Client: The target is a bacterial HIT domain-containing protein: MKRLWTPWRMPYLSGEDRQAGEDLPSGCIFCAKPQASDEAEHILCRGQHCYVTLNKYPYNNGHLMVIPYRHVASTEDLEIPALTEMMVLTNLSLAVLRRAYHPHGFNLGINLGEAAGAGIAEHVHLHIVPRWRADTNFMPIIGETRVIPEMLEETYRRLRPIFDELWGDRTTGS
The starting minibinder is: RELTPLEQFQELFEEAMALVDNPAYADEIFESMARGHYDLSKEYVARGEDGEEELQRVDRIYHRFLRAFFRYHN

Predicted starting complex, target first:
Amino acid sequence: MKRLWTPWRMPYLSGEDRQAGEDLPSGCIFCAKPQASDEAEHILCRGQHCYVTLNKYPYNNGHLMVIPYRHVASTEDLEIPALTEMMVLTNLSLAVLRRAYHPHGFNLGINLGEAAGAGIAEHVHLHIVPRWRADTNFMPIIGETRVIPEMLEETYRRLRPIFDELWGDRTTGS
Amino acid sequence: RELTPLEQFQELFEEAMALVDNPAYADEIFESMARGHYDLSKEYVARGEDGEEELQRVDRIYHRFLRAFFRYHN
Repeated sequence: MKRLWTPWRMPYLSGEDRQAGEDLPSGCIFCAKPQASDEAEHILCRGQHCYVTLNKYPYNNGHLMVIPYRHVASTEDLEIPALTEMMVLTNLSLAVLRRAYHPHGFNLGINLGEAAGAGIAEHVHLHIVPRWRADTNFMPIIGETRVIPEMLEETYRRLRPIFDELWGDRTTGS
Repeated sequence: RELTPLEQFQELFEEAMALVDNPAYADEIFESMARGHYDLSKEYVARGEDGEEELQRVDRIYHRFLRAFFRYHN
């Protein structure tokens, strides 16, 4: 067997390519994302109160987040228009993901607080994770139902046009 | 004897798991594991039935990493 590649032998395991302890100070990444270009931050849709973006660490293809522009730790602190739009964009995202991937189901969830597993507990965000029945069945699967992993740029190119179509139709309605 | 690509991915998994709770390495270990999963999955899918067992193994390793990773990072 030919040796294929060793990209996992990256310098970070040697310690030489570590940043010198520089994380950006104190800024909220979810507040910052809307200030950058859509392509740079993989923003799929911008509403009046919330935006939709890819998760940098996708659990499955099409792992999305719906994020309010307001920096609040809980949905309890959002006004009704923002709460409403969060769910409207969630439903839009489900429609896009069904068209793009034909998943067998979804997990929708919000982690409030570090104890619930929130990575950024200070800024509430709703996860949308497409799901497929695959993990517990070891029988060979011969056919067309296999989910092929994607990198984030592939996911963005697949989903953004569908968001533009479905969100644009909504915003251009008479 | 050289390690197979799947054995190399298992070693990457073990190294990533040793760092999984450290936010300073979160981007690097996730990118390495995701790239390995992507590249190996494409190779084994291309083999059809001959790659099916390896594909299941690479998926299991990757999902074990994901479960641990998301305990510490979201």

Consultant: All structures and outcomes here are computed predictions, with no binding measured.

Client: What does F69L do? The binder's F69, in helix 3, rests against target Y57.

Consultant: It underperforms the start in silico, and the binder cannot be placed reliably. Leucine may be a poor substitute for a ring against that tyrosine.

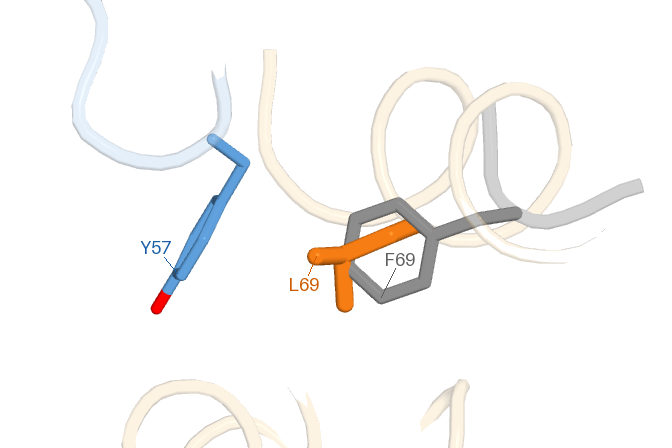
F69L near target Y57, with the old side chain gray, the new one orange and target residues blue. The close-ups each come from a single predicted structure, whose polar contacts are dashed; the text goes by what most predictions agree on, which may be fewer bonds.

Client: And R60P? This helix 3 arginine just grazes target F138.

Consultant: Predicted binding is greatly reduced, with no dependable placement. Proline lacks the backbone NH a helix needs, so it probably distorts helix 3.

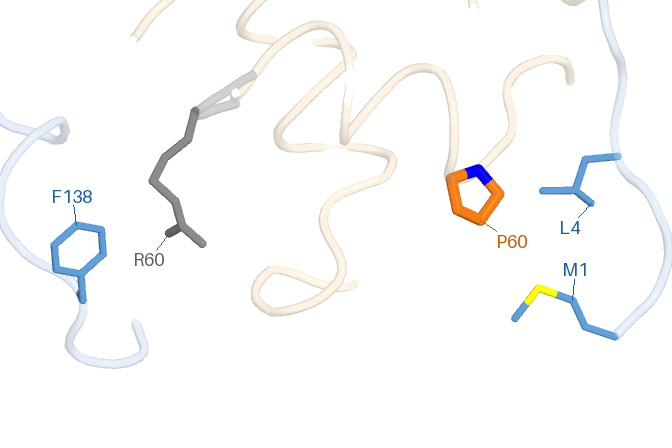
R60P laid onto the earlier design's pose, near target M1, L4 and F138.

Client: What about F9L+E15L in helix 1? F9 has no stable contact, while E15 forms a salt bridge with target R9.

Consultant: Predicted binding is unchanged. L9 stays free and L15 lies against target Y12, perhaps offsetting the lost bridge.

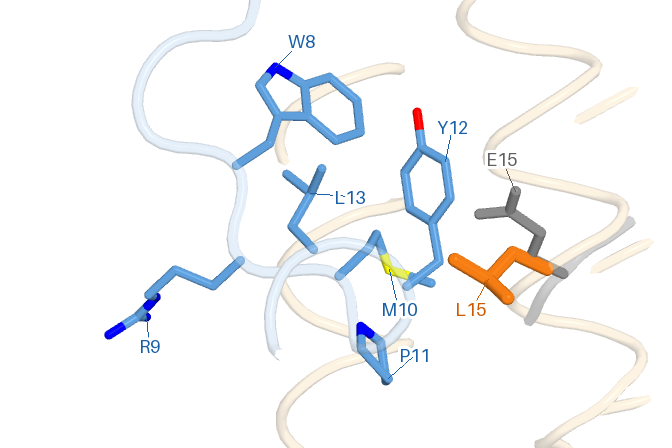
E15L beside target W8, R9, Y12 and L13.

Client: D39E lengthens a helix 2 side chain that brushes target W5. Does that matter?

Consultant: The predicted effect is neutral. The binder settles differently, and E39 finds no lasting partner.

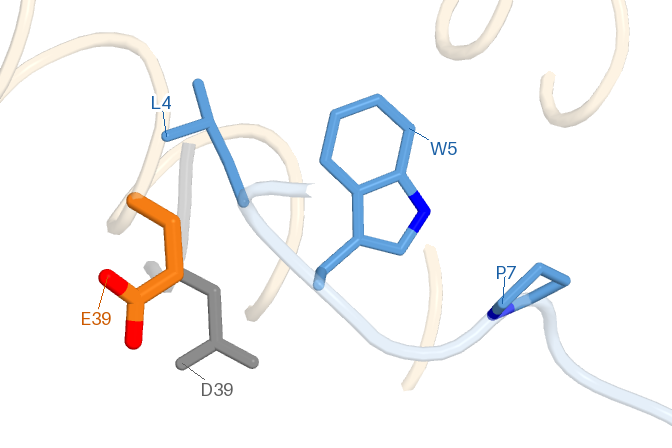
D39E near target L4, W5 and P7.

Client: How does F69M+N74E fare? F69 meets target Y57, and the terminal N74 hydrogen-bonds to the backbone of target G117.

Consultant: This design is predicted to bind more weakly, and its placement is uncertain. Losing the ring or adding a charge could each be responsible.

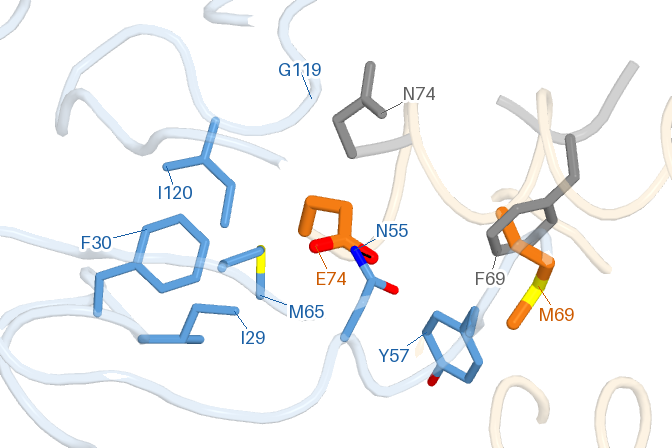
F69M+N74E near target Y57, G119 and I120.

Client: And L19M+D39N? L19 in helix 1 has no regular partner, and D39 skims target W5.

Consultant: It matches the running best in silico. M19 reaches target W8 and N39 holds nothing, so the added contact brings no evident gain.

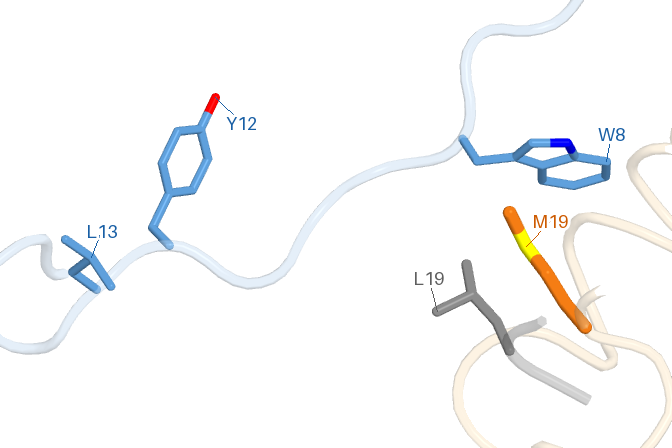
L19M beside target W8, Y12 and L13.

Client: What of E11Q, at a helix 1 position with no persistent contact?

Consultant: Predicted binding stays level. The binder moves, but Q11 is also unengaged, suggesting this charge matters little.

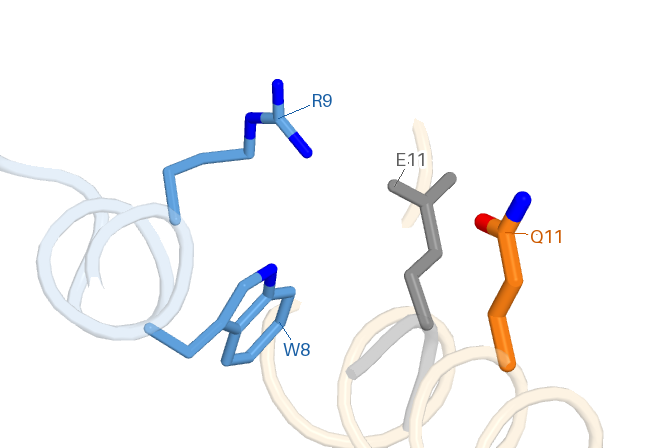
E11Q near target W8 and R9.

Client: H63T replaces a helix 3 histidine that has no firm hold on the target. What happens?

Consultant: The predicted effect is negligible, although T63 now touches target F138.

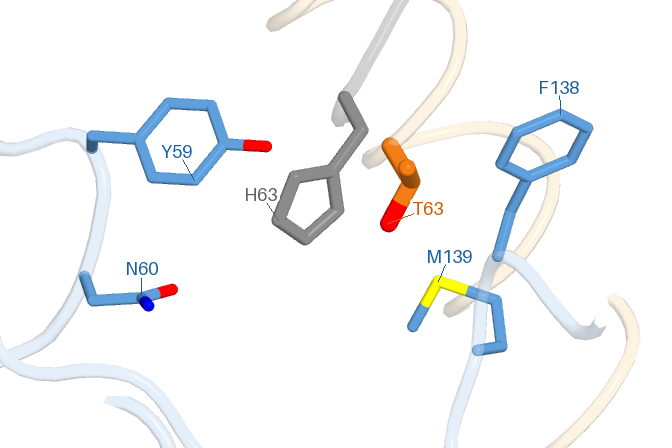
H63T near target Y59, N60, F138 and M139.

Client: And G51A+F70L in helix 3? G51 has no stable contact, while F70 lies against target Y57 and Y59.

Consultant: The design performs about like the start in silico. A51 stays free, and L70 keeps only target Y59. The binder repositions and its Q56 leaves target F138. These contacts don't explain the tolerance.

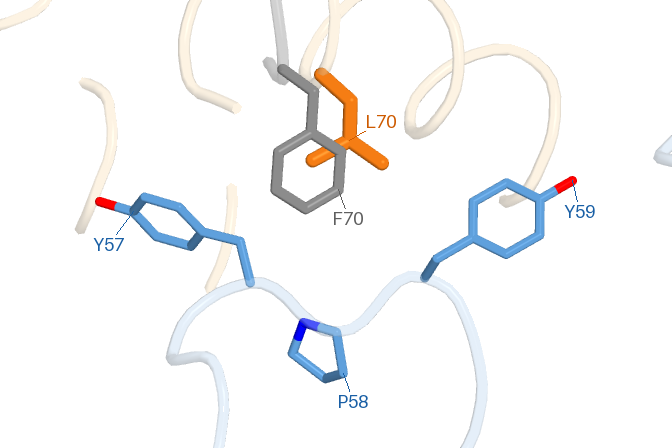
F70L beside target Y57, P58 and Y59.

Client: What does A34F do? This helix 2 alanine scarcely reaches target M151.

Consultant: It is predicted to bind more tightly, and becomes the running best. F34 covers target P149 and M151, a nonpolar patch that likely suits a broad ring. The binder's Y38 gives up target E150 and E154, while its F9 gains target W8 and its R67 bonds to the backbone of target T136.

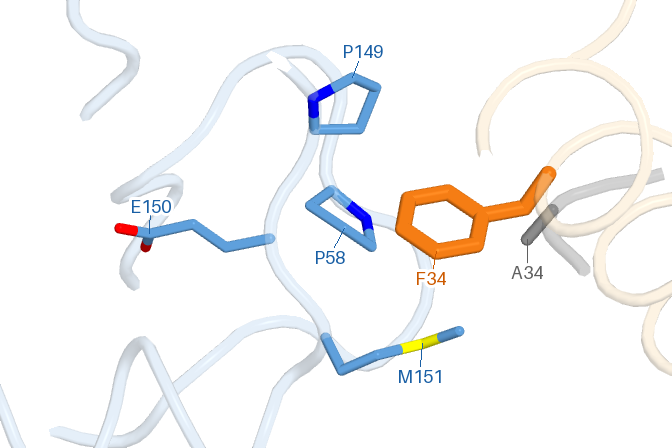
A34F beside target P58, P149, E150 and M151.

Client: With F34 against target P149 and M151, what about F34S?

Consultant: That change is expected to hurt. S34 only grazes M151, and although binder Y38 recovers target E150 and E154, a small polar side chain probably leaves the patch underfilled.

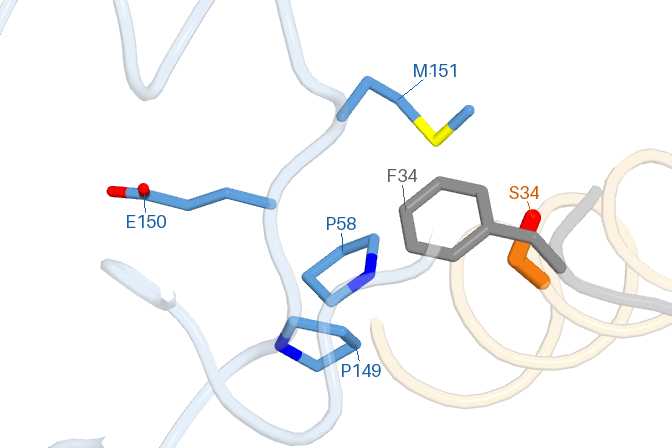
F34S beside target P58, P149, E150 and M151.

Client: And F34M+F69M, replacing the ring on target P149 and M151 and the ring on target Y57?

Consultant: It underperforms the running best in silico. M34 keeps only M151, M69 still meets Y57, and the binder shifts. Flexible chains may fit less snugly than rings, but the two effects can't be separated.

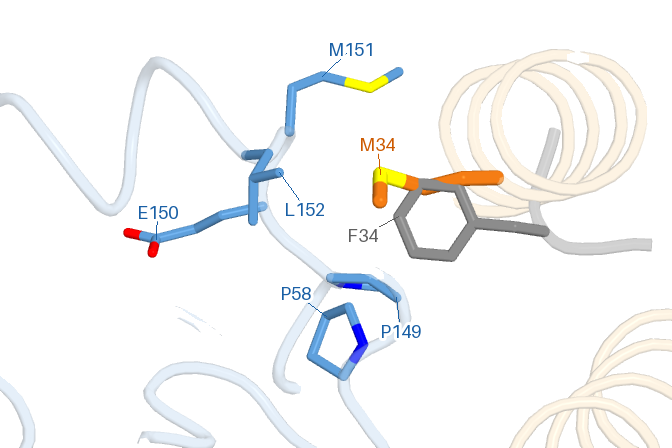
F34M near target P149, E150, M151 and L152.

Client: How about Y38W+L40Y in helix 2? Y38 sits on target P149 and M151, and L40 now has no consistent contact.

Consultant: The predicted effect is strongly negative, and no reliable arrangement emerges. Either larger side chain might crowd the interface.

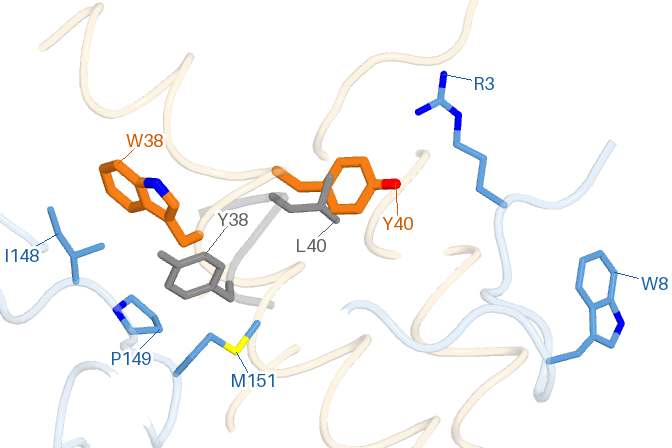
Y38W+L40Y near target R3, W8, I148, P149 and M151.

Client: What about D59Y+R67Q in helix 3? D59 touches target F138 and M139, bonding to the latter's backbone. R67 hydrogen-bonds to target N137 and the T136 backbone.

Consultant: Predicted binding is improved, and both changes join A34F in the running best. The binder's Y59 lies along target D135 and N137 through P140, hydrogen-bonding to the D135 and F138 backbones. Q67 has no lasting contact. Tyrosine's ring and hydroxyl plausibly suit this partly nonpolar loop, though neither change appears alone.

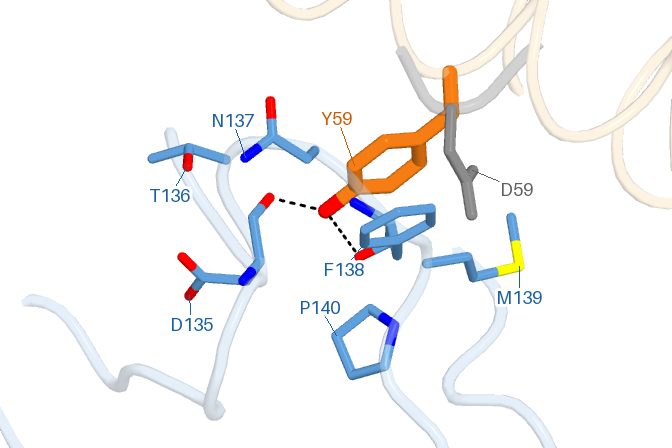
D59Y along the target loop from D135 to P140.

Client: And F9Y+L66F? F9 touches target W8, and L66 in helix 3 touches target Y59.

Consultant: This design is predicted to bind much more weakly. Y9 keeps W8, and F66 spreads over target Y57, P58 and Y59, but binder F70 loses target Y57, Y59 and H63. The new ring may displace its neighbor, though Y9 could contribute.

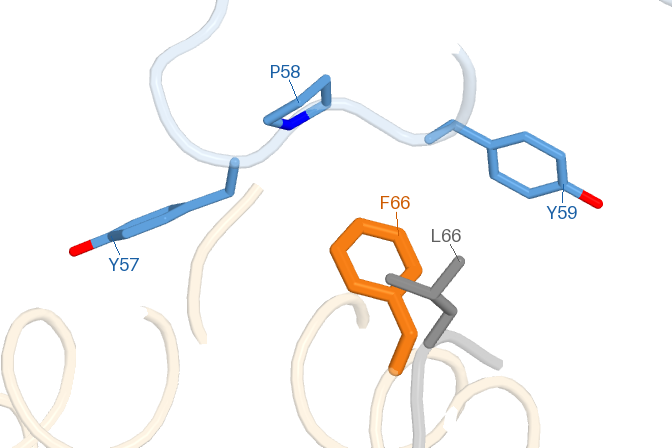
L66F beside target Y57, P58 and Y59.

Client: What does H63R do? The binder's H63 is now in faint contact with target Y59, N60, D135 and T136.

Consultant: It outperforms the running best in silico and is carried forward. R63 hydrogen-bonds to target Y59 and N60 and the backbones of target Y59 and D135, and leans on T136. Arginine's reach and hydrogen-bond donors probably outweigh the like charge of nearby target R131 and binder Y59's lost bond to target F138.

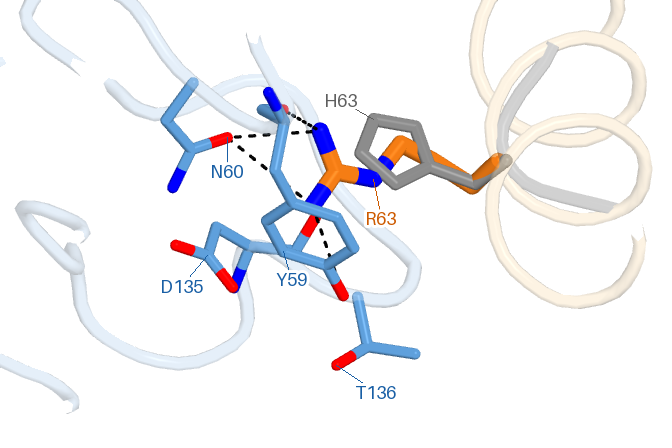
H63R among target Y59, N60, D135 and T136.

Client: And E15R+E52K? E15 now just brushes target L13, while E52 in helix 3 forms a salt bridge with target R146.

Consultant: Predicted binding is essentially unchanged, so neither is kept. R15 sits near the like-charged target R9, and K52 hardly meets R146. Backbone bonds gained from binder Q56 to target N137 and binder Y59 to target F138 may compensate.

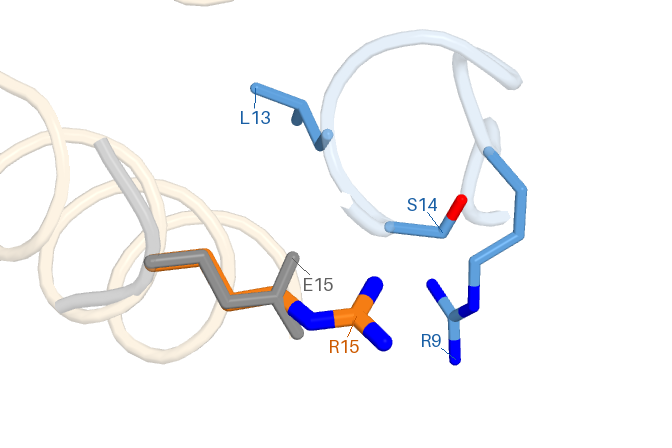
E15R near target R9, L13 and S14.

Client: Which design is best overall?

Consultant: The one carrying A34F+D59Y+H63R+R67Q. It far outperforms the start in silico, with a confidently predicted interface: RELTPLEQFQELFEEAMALVDNPAYADEIFESMFRGHYDLSKEYVARGEDGEEELQRVYRIYRRFLQAFFRYHN

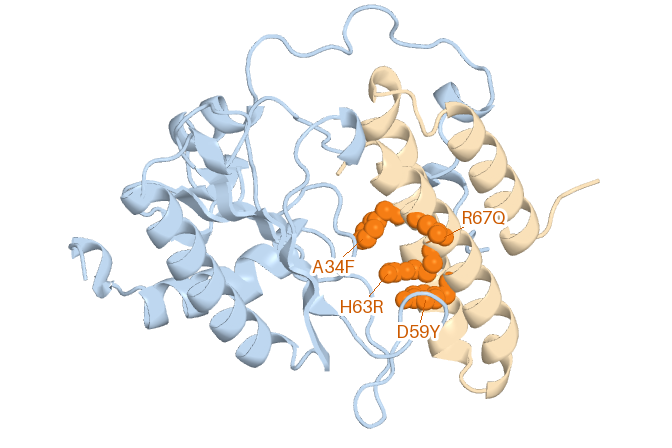
The final complex, with the target pale blue, the binder pale orange and side chains that differ from the start as orange spheres.

Client: So what does this target want from a binder?

Consultant: The predictions favor an aromatic ring at binder position 34, beside Y38, covering target P149 and M151. They favor tyrosine at 59 along the target's D135 to P140 loop, seen only together with Q67, and a long hydrogen-bond donor, arginine, at 63 reaching target Y59, N60 and D135.

Around target Y57, they favor keeping binder F69, since every design replacing it does worse. Binder D27 and F30, never varied, also hold that region, with D27 forming a salt bridge to target K56, while binder N74 bonds to the target backbone at G117 and G119. Binder positions 11, 15 and 39 appear tolerant.

The predictions argue against proline within helix 3, a small side chain at 34, and the bulkier pairs Y38W+L40Y and F9Y+L66F. Added size seems to pay only where it covers open target surface without displacing a neighbor.